# A nanobody against peptide deformylase, side chain by side chain

The nanobody in this study covered a mixed surface on bacterial peptide deformylase. Glycine-rich loops and a short strand offered exposed backbone for hydrogen bonding, a helix supplied nonpolar side chains, and acidic residues were scattered among them.

The target sequence: MRGLVVLTIVKYPESVLREKAVPVEKMDKKLDVLINDMADSMYENDGVGLAAPQVGISKQVIVLDIGHGLRSLYNPEIIEKSDEEESMEEGCLSLPEILVHVSRPSRIVVRGRNEYDKLVQVEAEGLLARVLQHEIDHLNGLLIVDFASSVARSFLKSKLKKLEKNL

The starting nanobody: QVQLQESGGGLVQPGGSLRLSCAASGFTSSILANRWYRQAPGEEREFVAFIETSTGDTNYADSVKGRFTISRDNGKNTLYLQMNSLKPEDTAVYFCVAVLSSFQLSWGQGTQVTVSS

Predicted complex (target, then binder):
Amino acid sequence: MRGLVVLTIVKYPESVLREKAVPVEKMDKKLDVLINDMADSMYENDGVGLAAPQVGISKQVIVLDIGHGLRSLYNPEIIEKSDEEESMEEGCLSLPEILVHVSRPSRIVVRGRNEYDKLVQVEAEGLLARVLQHEIDHLNGLLIVDFASSVARSFLKSKLKKLEKNL
Amino acid sequence: QVQLQESGGGLVQPGGSLRLSCAASGFTSSILANRWYRQAPGEEREFVAFIETSTGDTNYADSVKGRFTISRDNGKNTLYLQMNSLKPEDTAVYFCVAVLSSFQLSWGQGTQVTVSS
């Protein structure tokens, strides 16, 4: 009988957040457990998305739920991006109390495998597109602070220093 | 910090209608989407409806499709749930929820809806 598992959310500047995550080679019970544990951890933190590096696991696995139910993808790849971009404020469970304006393509197509090991393509716009890009960035070692303007970076400096000292 | 306050609940007869409101206040992150949840006594919270701010896309639980309509007045930061053809099984505390730009949820306090003759 599986109980609730809430994984520790890894915080900046932990090195796993900067790694390029390793592709999943096969769908197995270990991956299934990881997906479920990530989903539970996302919900317990009132989050809308989570990537495996954020729970200390350097694998290409993401989960999200923007309001349409849980989705999970492994080995996701953005295969199409719109030329049109939109700037929106973003936050991150791994960067407490930090918000950054991030410009991103407004529409994307993501290819990956779902929790049933089926190859799927997700056409996304709006919030879904934004969250997908945010979570896929984690798989490439990217954090929202990497997109901050020089002005925003000066305001973030003390907050980032504070997070570094809590290591 | 977004603060959410529901209103508009109450007692209504089967077949009746209610309109719930949820007012957002405070200096906050942007609201990217909203949800309504409900919880009957002794039950787990149940998804009811969703609306995304930027696209206007909506989604509903099967149990309420065709009877409930979620909407948002962006100018007033107010979320609505229009509930028509109410049934006794709709009796619950209704919660509004905001999806914040921090990618976290903020919950309201809840408002009671009772459908009884």
């Amino acid at each position: 009988m599986r109980g609730l598992v809430v994984l520790t959310i890894v915080k900046y500047p932990e090195s796993v957040l900067r790694e390029k995550a390793v592709p999943v080679e096969k769908m197995d019970k270990k991956l299934d457990v990881l997906i479920n544990d990530m989903a539970d951890s996302m919900y317990e933190n009132d989050g809308v998305g989570l990537a495996a590096p954020q729970v200390g696991i350097s694998k290409q696995v993401i989960v999200l739920d923007i309001g349409h139910g849980l989705r999970s993808l492994y080995n996701p790849e953005i295969i199409e991006k719109s030329d049109e971009e939109e700037s929106m404020e973003e936050g991150c469970l791994s960067l407490p109390e930090i918000l950054v304006h991030v410009s991103r393509p407004s529409r994307i197509v993501v290819r990956g495998r779902n929790e049933y090991d089926k190859l799927v393509q997700v056409e996304a716009e709006g919030l879904l597109a934004r969250v997908l890009q945010h979570e896929i960035d984690h798989l490439n070692g990217l954090l929202i602070v990497d997109f901050a303007s020089s002005v925003a970076r000066s305001f973030l400096k003390s907050k980032l220093k504070k997070l570094e000292k809590n290591l | 910090q977004v603060q959410l306050q529901e209103s508009g609940g109450g007692l209504v007869q089967p077949g009746g209608s209610l309109r719930l409101s949820c007012a957002a206040s405070g200096f906050t992150s942007s609201i990217l989407a909203n949800r309504w949840y409900r919880q009957a006594p002794g039950e787990e919270r149940e998804f009811v409806a969703f609306i995304e701010t930027s696209t206007g896309d909506t989604n509903y639980a099967d149990s309420v499709k065709g009877r409930f309509t979620i909407s948002r007045d962006n100018g007033k930061n107010t979320l609505y749930l229009q509930m028509n053809s109410l049934k006794p099984e709709d009796t619950a505390v209704y919660f509004c929820v905001a999806v914040l730009s921090s990618f976290q949820l903020s919950w309201g306090q809840g408002t009671q809806v009772t459908v009884s003759s």

Residues are numbered sequentially along each chain, not by an antibody scheme. All structures and outcomes here were computed, with each effect coming from a comparison of predicted complexes and none from measurement. Every trial made replacements in the template, meaning the best design up to that point.

## Around the target's L127

Trial 1 set L32A+Q104Y against the template, and predicted binding was about even. In CDR1, L32 had rested on the target's M88 and L127, while alanine reached only L127. In CDR3, Q104 had touched the target's D46 and L93 and hydrogen bonded to the N45 backbone. Tyrosine kept L93 and bonded to the C92 backbone instead. The binder's S101 also lost its hold on target E89 and G91, with neighbouring S102 taking over the G91 bond. Gains and losses may have cancelled, and the template stayed.

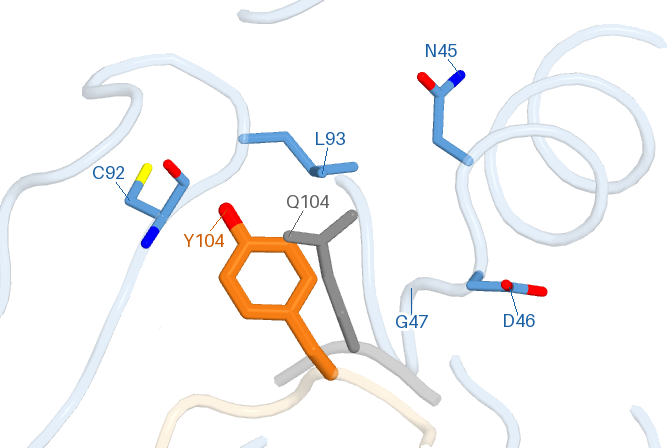
Q104Y near target N45, D46, C92 and L93, with the old side chain gray, the new one orange and target residues blue. Dashes in these pictures mark polar contacts in a single prediction; the text follows the consensus of the predictions, so the two can differ.

In trial 2, E52S+S54F in the binder's CDR2 was predicted to weaken binding greatly. E52 had lain against the target's G126 and L127 and hydrogen bonded to the L127 backbone, while S54 only grazed those residues. The variant had no reliable docked position. Serine may have been too short for the bond, or phenylalanine too bulky beside the helix, but the trial could not separate the two.

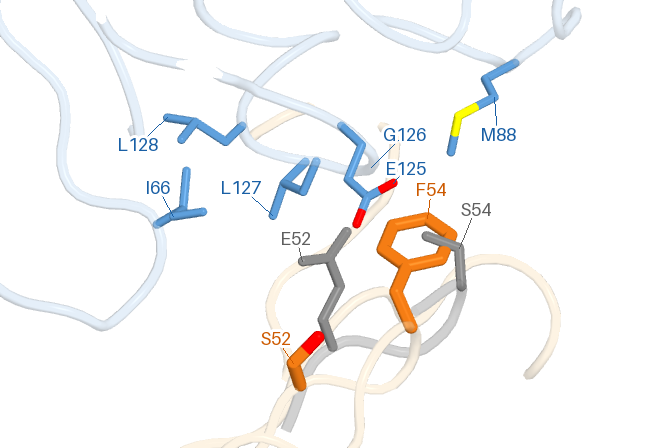
E52S+S54F beside target E125, G126, L127 and L128.

For trial 3, the computed guess was that D57T+V99T strengthened binding, and it became the template. D57 in CDR2 had sat near the target's E125, like charge against like, whereas threonine made no lasting contact. At CDR3 position 99, threonine brushed the target's V48, I66 and L127 just as the similarly shaped valine had. The binder's L105 gained packing on target V48. Neither replacement could be credited alone.

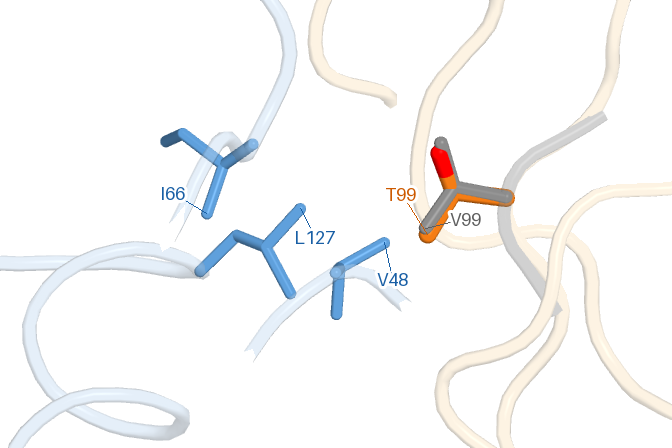
V99T among target V48, I66 and L127.

## The I66 to H68 loop and the pocket by H134

Trial 4 compared F50L+F103N with the template, which held a large predicted advantage. F50 in CDR2 had covered the target's I66, G67 and H68. F103 in CDR3 had filled a pocket lined by target V48, E90, R130, V131 and H134, its backbone hydrogen bonded to V48. With both rings gone, the variant found no dependable pose, perhaps because too much nonpolar surface went at once.

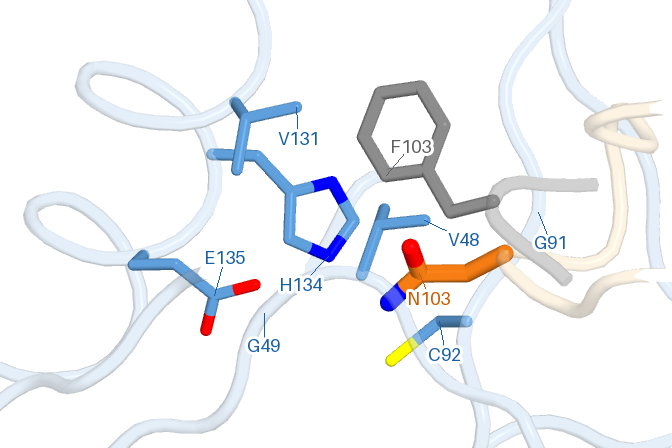
F103N near target V48, G91, V131 and H134.

T99N+S102D in the binder, trial 5, was predicted to weaken binding. N99 did more than threonine had, bonding to the target's I66 backbone and packing on L127. Like the serine before it, D102 only skimmed target G91, C92 and L99, but it brought a negative charge near E90. Elsewhere, binder E52 came away from target G126, and binder Q104 lost its bond to N45. Repulsion near E90 was one possible cause, and the template was kept.

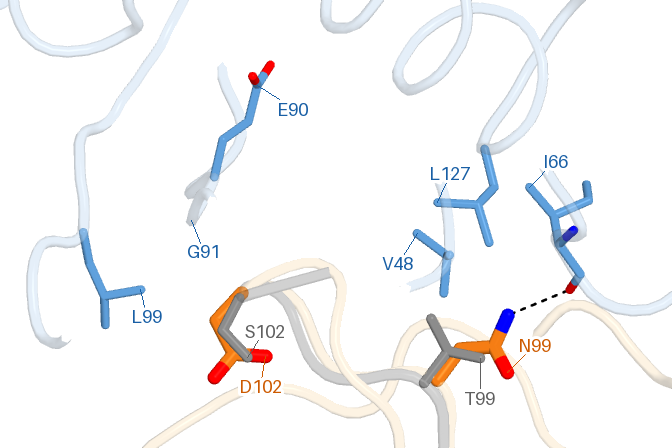
T99N+S102D with target V48, I66, E90, G91, L99 and L127.

The expectation from trial 6 was that F50L alone weakened binding severely. Where phenylalanine had pressed on the target's I66, G67 and H68, leucine made only glancing contact, and binder L32 slipped off target M88. Glycine leaves a loop's backbone exposed, and a broad, flat ring probably covered it in a way that branched leucine could not. This replacement could have accounted for the large drop in trial 4 by itself.

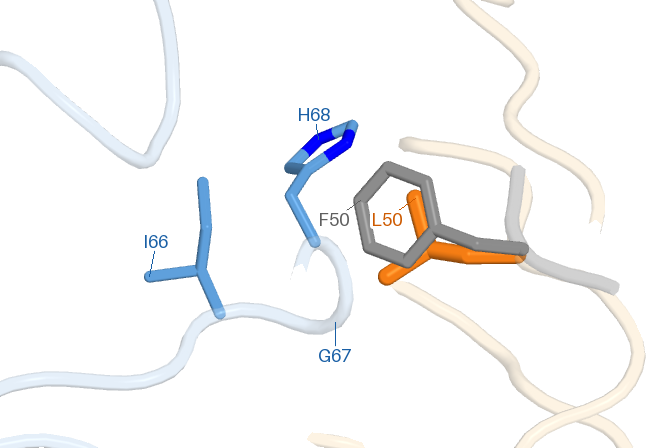
F50L against target I66, G67 and H68.

Trial 7, F103R versus the template, gave the predicted advantage to the template. Arginine preserved the backbone bond to target V48 and the packing on V48, V131 and H134, but gave up E90 and R130. It added packing and a backbone hydrogen bond at G91, plus a salt bridge to E135. Burying a charge means stripping water from it, and the new polar contacts may not have repaid that cost.

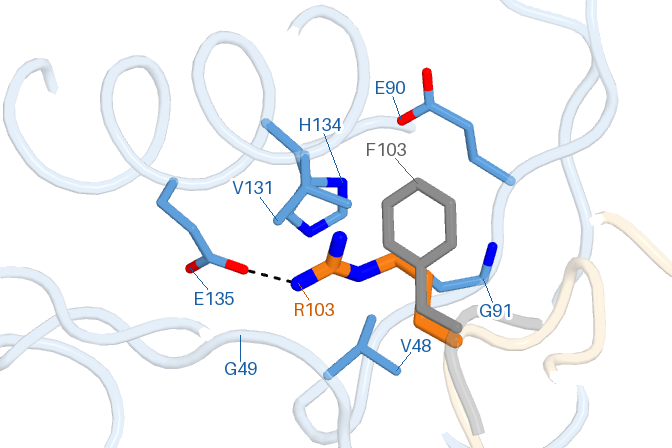
F103R among target V48, G91, V131, H134 and E135.

## CDR3 along the target's E89 to G91

In trial 8, L32V+S102I was predicted to loosen the binder's grip. Valine, like alanine earlier, touched the target's L127 but fell short of M88. Isoleucine packed on target L99, which serine had only brushed, yet the adjacent binder S101 lost its contacts with target E89 and G91. A branched side chain at 102 may have disturbed the loop, although the shorter residue at 32 could also have contributed.

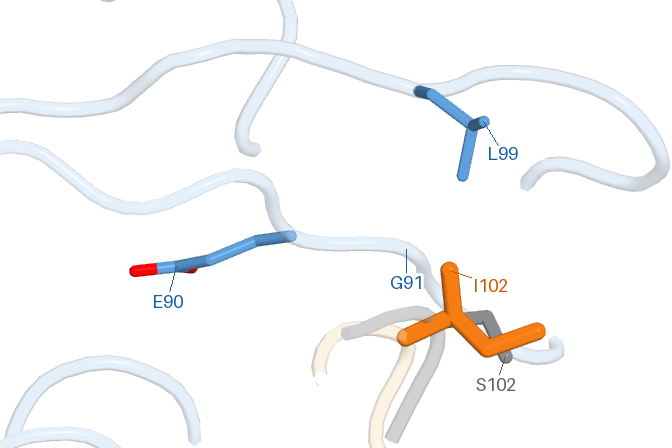
S102I near target E90, G91 and L99.

The modelled verdict on trial 9 was that A33G+F103L strengthened binding, and both replacements were carried forward. A33 in CDR1 had only just reached the target's L127, and glycine made no regular contact. L103 kept the backbone bond to target V48 and packed on V48 and H134, letting go of E90, R130 and V131. Binder S101 traded its earlier contacts for a bond to the target's E89 backbone, while S102 paired with the backbone of E89 and G91. A smaller nonpolar residue may have let CDR3 settle better, but the glycine's share was unknown.

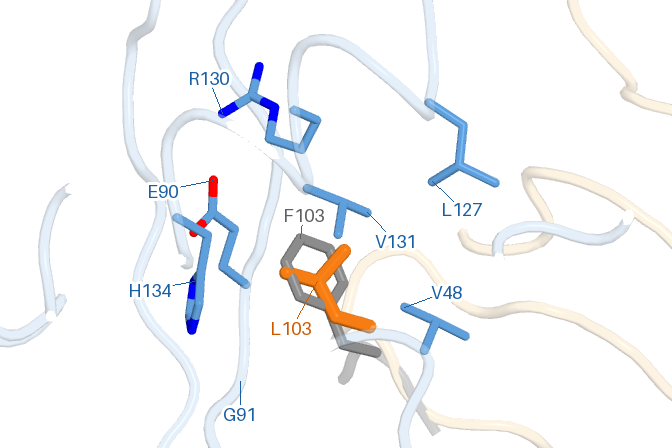
F103L with target V48, E90, R130, V131 and H134.

Trial 10 put F50Q+S101L against the new template, and the prediction heavily favored the template. Glutamine removed the ring from the target's I66 to H68 loop, and leucine removed the hydroxyl available to bond with the target's E89 backbone. No trustworthy pose emerged. Given trial 6, losing F50 might have been enough, so little could be concluded about S101L.

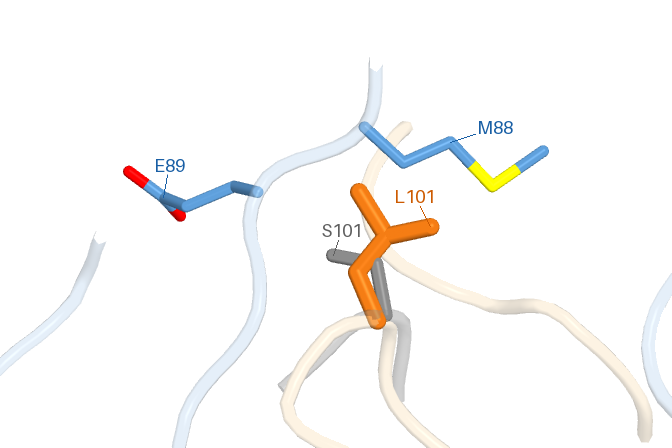
S101L near target M88 and E89, with the variant laid onto the earlier design's pose.

L103K+L105S in CDR3, trial 11, was predicted to weaken binding sharply. L103 had packed on the target's V48 and H134, and L105 on D46 and V48, each also making a backbone hydrogen bond to that loop. The variant could not be placed with confidence. A charged residue and a small polar one presumably made poor substitutes for the leucines around V48.

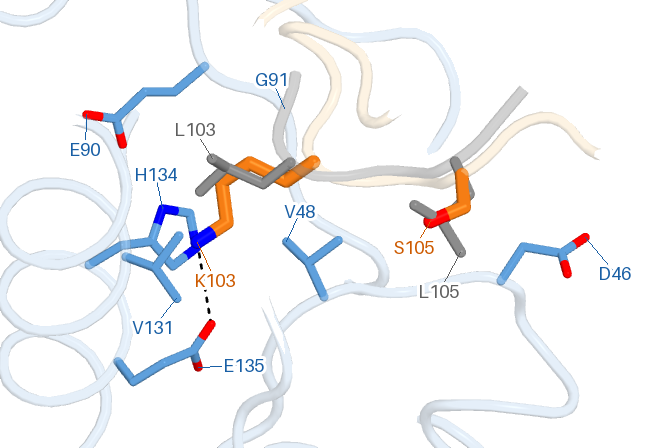
L103K+L105S near target D46, V48, H134 and E135.

For trial 12, the calculation suggested that E52D+S102N weakened binding by a wide margin. D52 still bonded to the target's L127 backbone, but N102 lost serine's backbone pairing with target E89 and G91 and merely skirted that stretch. The binder's framework residue W107 also lost a hydrogen bond to target D46. New packing by binder F50, T55 and S101 did not compensate. CDR3 may have been pushed out of alignment, though either replacement could have been responsible.

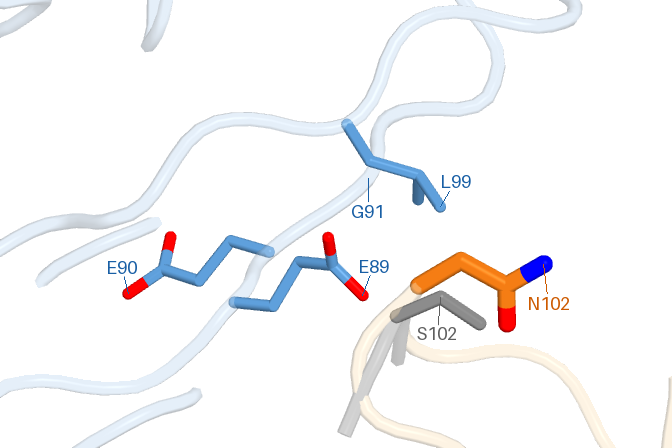
S102N beside target E89, E90, G91 and L99.

## Near the target's H68 and V48

Trial 13 weighed T57D against the template, and the predicted advantage went to the variant, which became the template. Both threonine and aspartate only grazed the target's H68, so the contacts did not explain the gain. This restored the starting residue, now without a close approach to target E125. The reversal hinted that V99T had driven the gain in trial 3, although the surrounding sequence had changed since then.

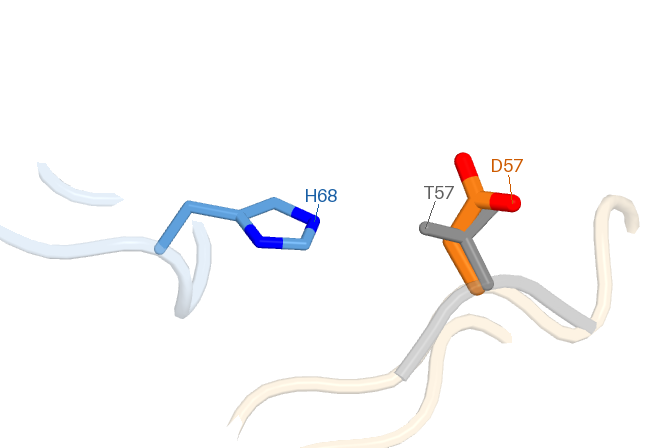
T57D near target H68.

In trial 14, D57Y+L105H was predicted to weaken binding to the target considerably. Tyrosine lost even aspartate's light touch on target H68. H105 retained the backbone bond to target D46 and the packing on V48, but no longer packed on D46. Histidine may have fitted less snugly than leucine, but these small changes did not account well for so large a drop.

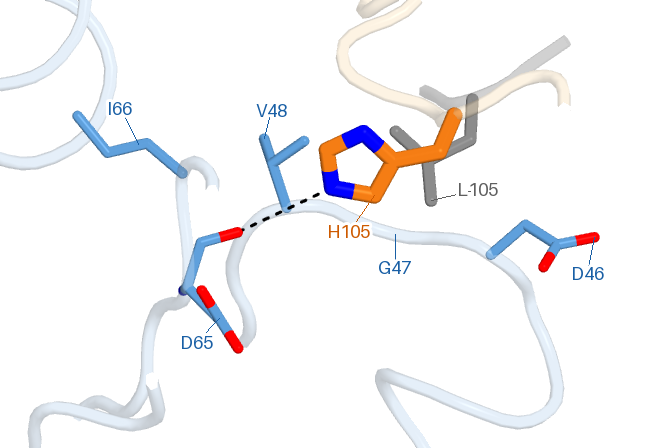
L105H with target D46, G47, V48, D65 and I66.

The computed guess for trial 15 was that R35K+L103W weakened binding greatly. R35 in CDR1 had hydrogen bonded to the target's D65 backbone, whereas lysine, with the same charge but less reach, only brushed D65 to G67. W103 kept leucine's contacts, spread onto target E90, G91, R130 and V131, and bonded to E135. Meanwhile binder S101 returned to its starting contacts, and L105 lost its packing on target V48. The lost arginine bond, crowding by tryptophan, or both could have outweighed the fuller pocket.

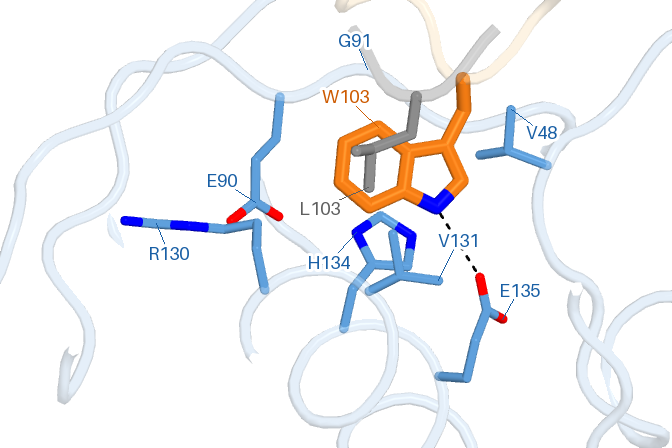
L103W among target V48, E90, G91, R130, V131, H134 and E135.

Trial 16, L103R versus the template, ended with a predicted advantage to the template. Arginine held on to leucine's contacts with target V48 and H134, and added hydrogen bonds to H134 and the G49 backbone and a salt bridge to E135. Binder Q104 regained its bond to target N45. Arginine had now trailed both phenylalanine and leucine, supporting the inference that this pocket favored an uncharged side chain.

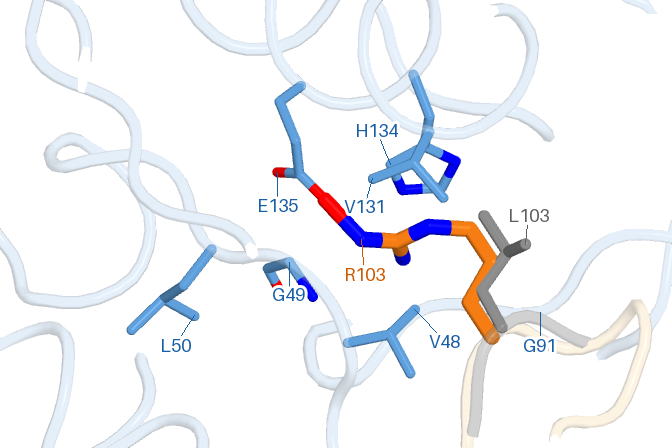
L103R near target V48, G49, H134 and E135.

F27H+F50G in the binder, trial 17, was predicted to cut binding steeply. F27 in CDR1 had been at the fringe of target E89, and histidine made no stable contact. G50 left the target's I66 to H68 loop without its covering ring, and binder F47 picked up packing only on G67. In light of trial 6, the missing ring at 50 was the likelier cause.

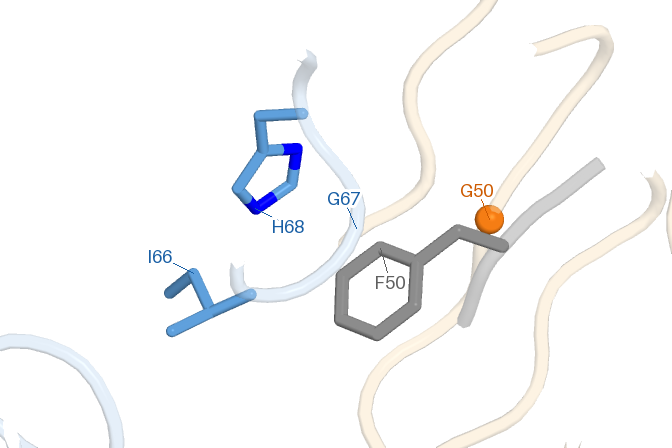
F50G opposite target I66, G67 and H68.

## The whole interface

The best design came from trial 13 and differed from the start by A33G+V99T+F103L. Its predicted binding was far better than the starting nanobody's, and its interface was modelled with confidence.

Its sequence: QVQLQESGGGLVQPGGSLRLSCAASGFTSSILGNRWYRQAPGEEREFVAFIETSTGDTNYADSVKGRFTISRDNGKNTLYLQMNSLKPEDTAVYFCVATLSSLQLSWGQGTQVTVSS

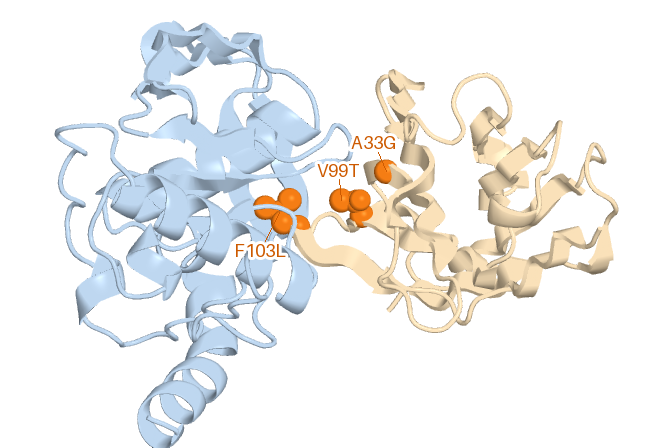
The final complex, with the target pale blue, the binder pale orange and side chains that differ from the start as orange spheres.

The predictions favored a flat aromatic side chain at binder position 50, covering target I66, G67 and H68. Every variant without that phenylalanine fell far behind. In CDR3 they favored an uncharged, nonpolar residue at 103, with leucine in the best design, between target V48 and H134. Leucine at 105 packed on target D46 and V48, and small serines at 101 and 102 accompanied hydrogen bonding to the backbone at E89 and G91.

Support was less direct for the remaining positions, which were changed only in pairs. The favored design had long polar side chains, R35 and E52, reaching the target's backbone at D65 and L127. L32 spanned target M88 and L127, T99 rested on L127, and G33 came in with L103. At 57, aspartate was preferred to threonine in the final setting, for no visible reason.

The predictions argued against removing the ring at 50 or putting arginine at 103 and, more tentatively, against enlarging 102 or making 105 polar. Extra contacts, even a salt bridge to target E135, were no guarantee of stronger predicted binding.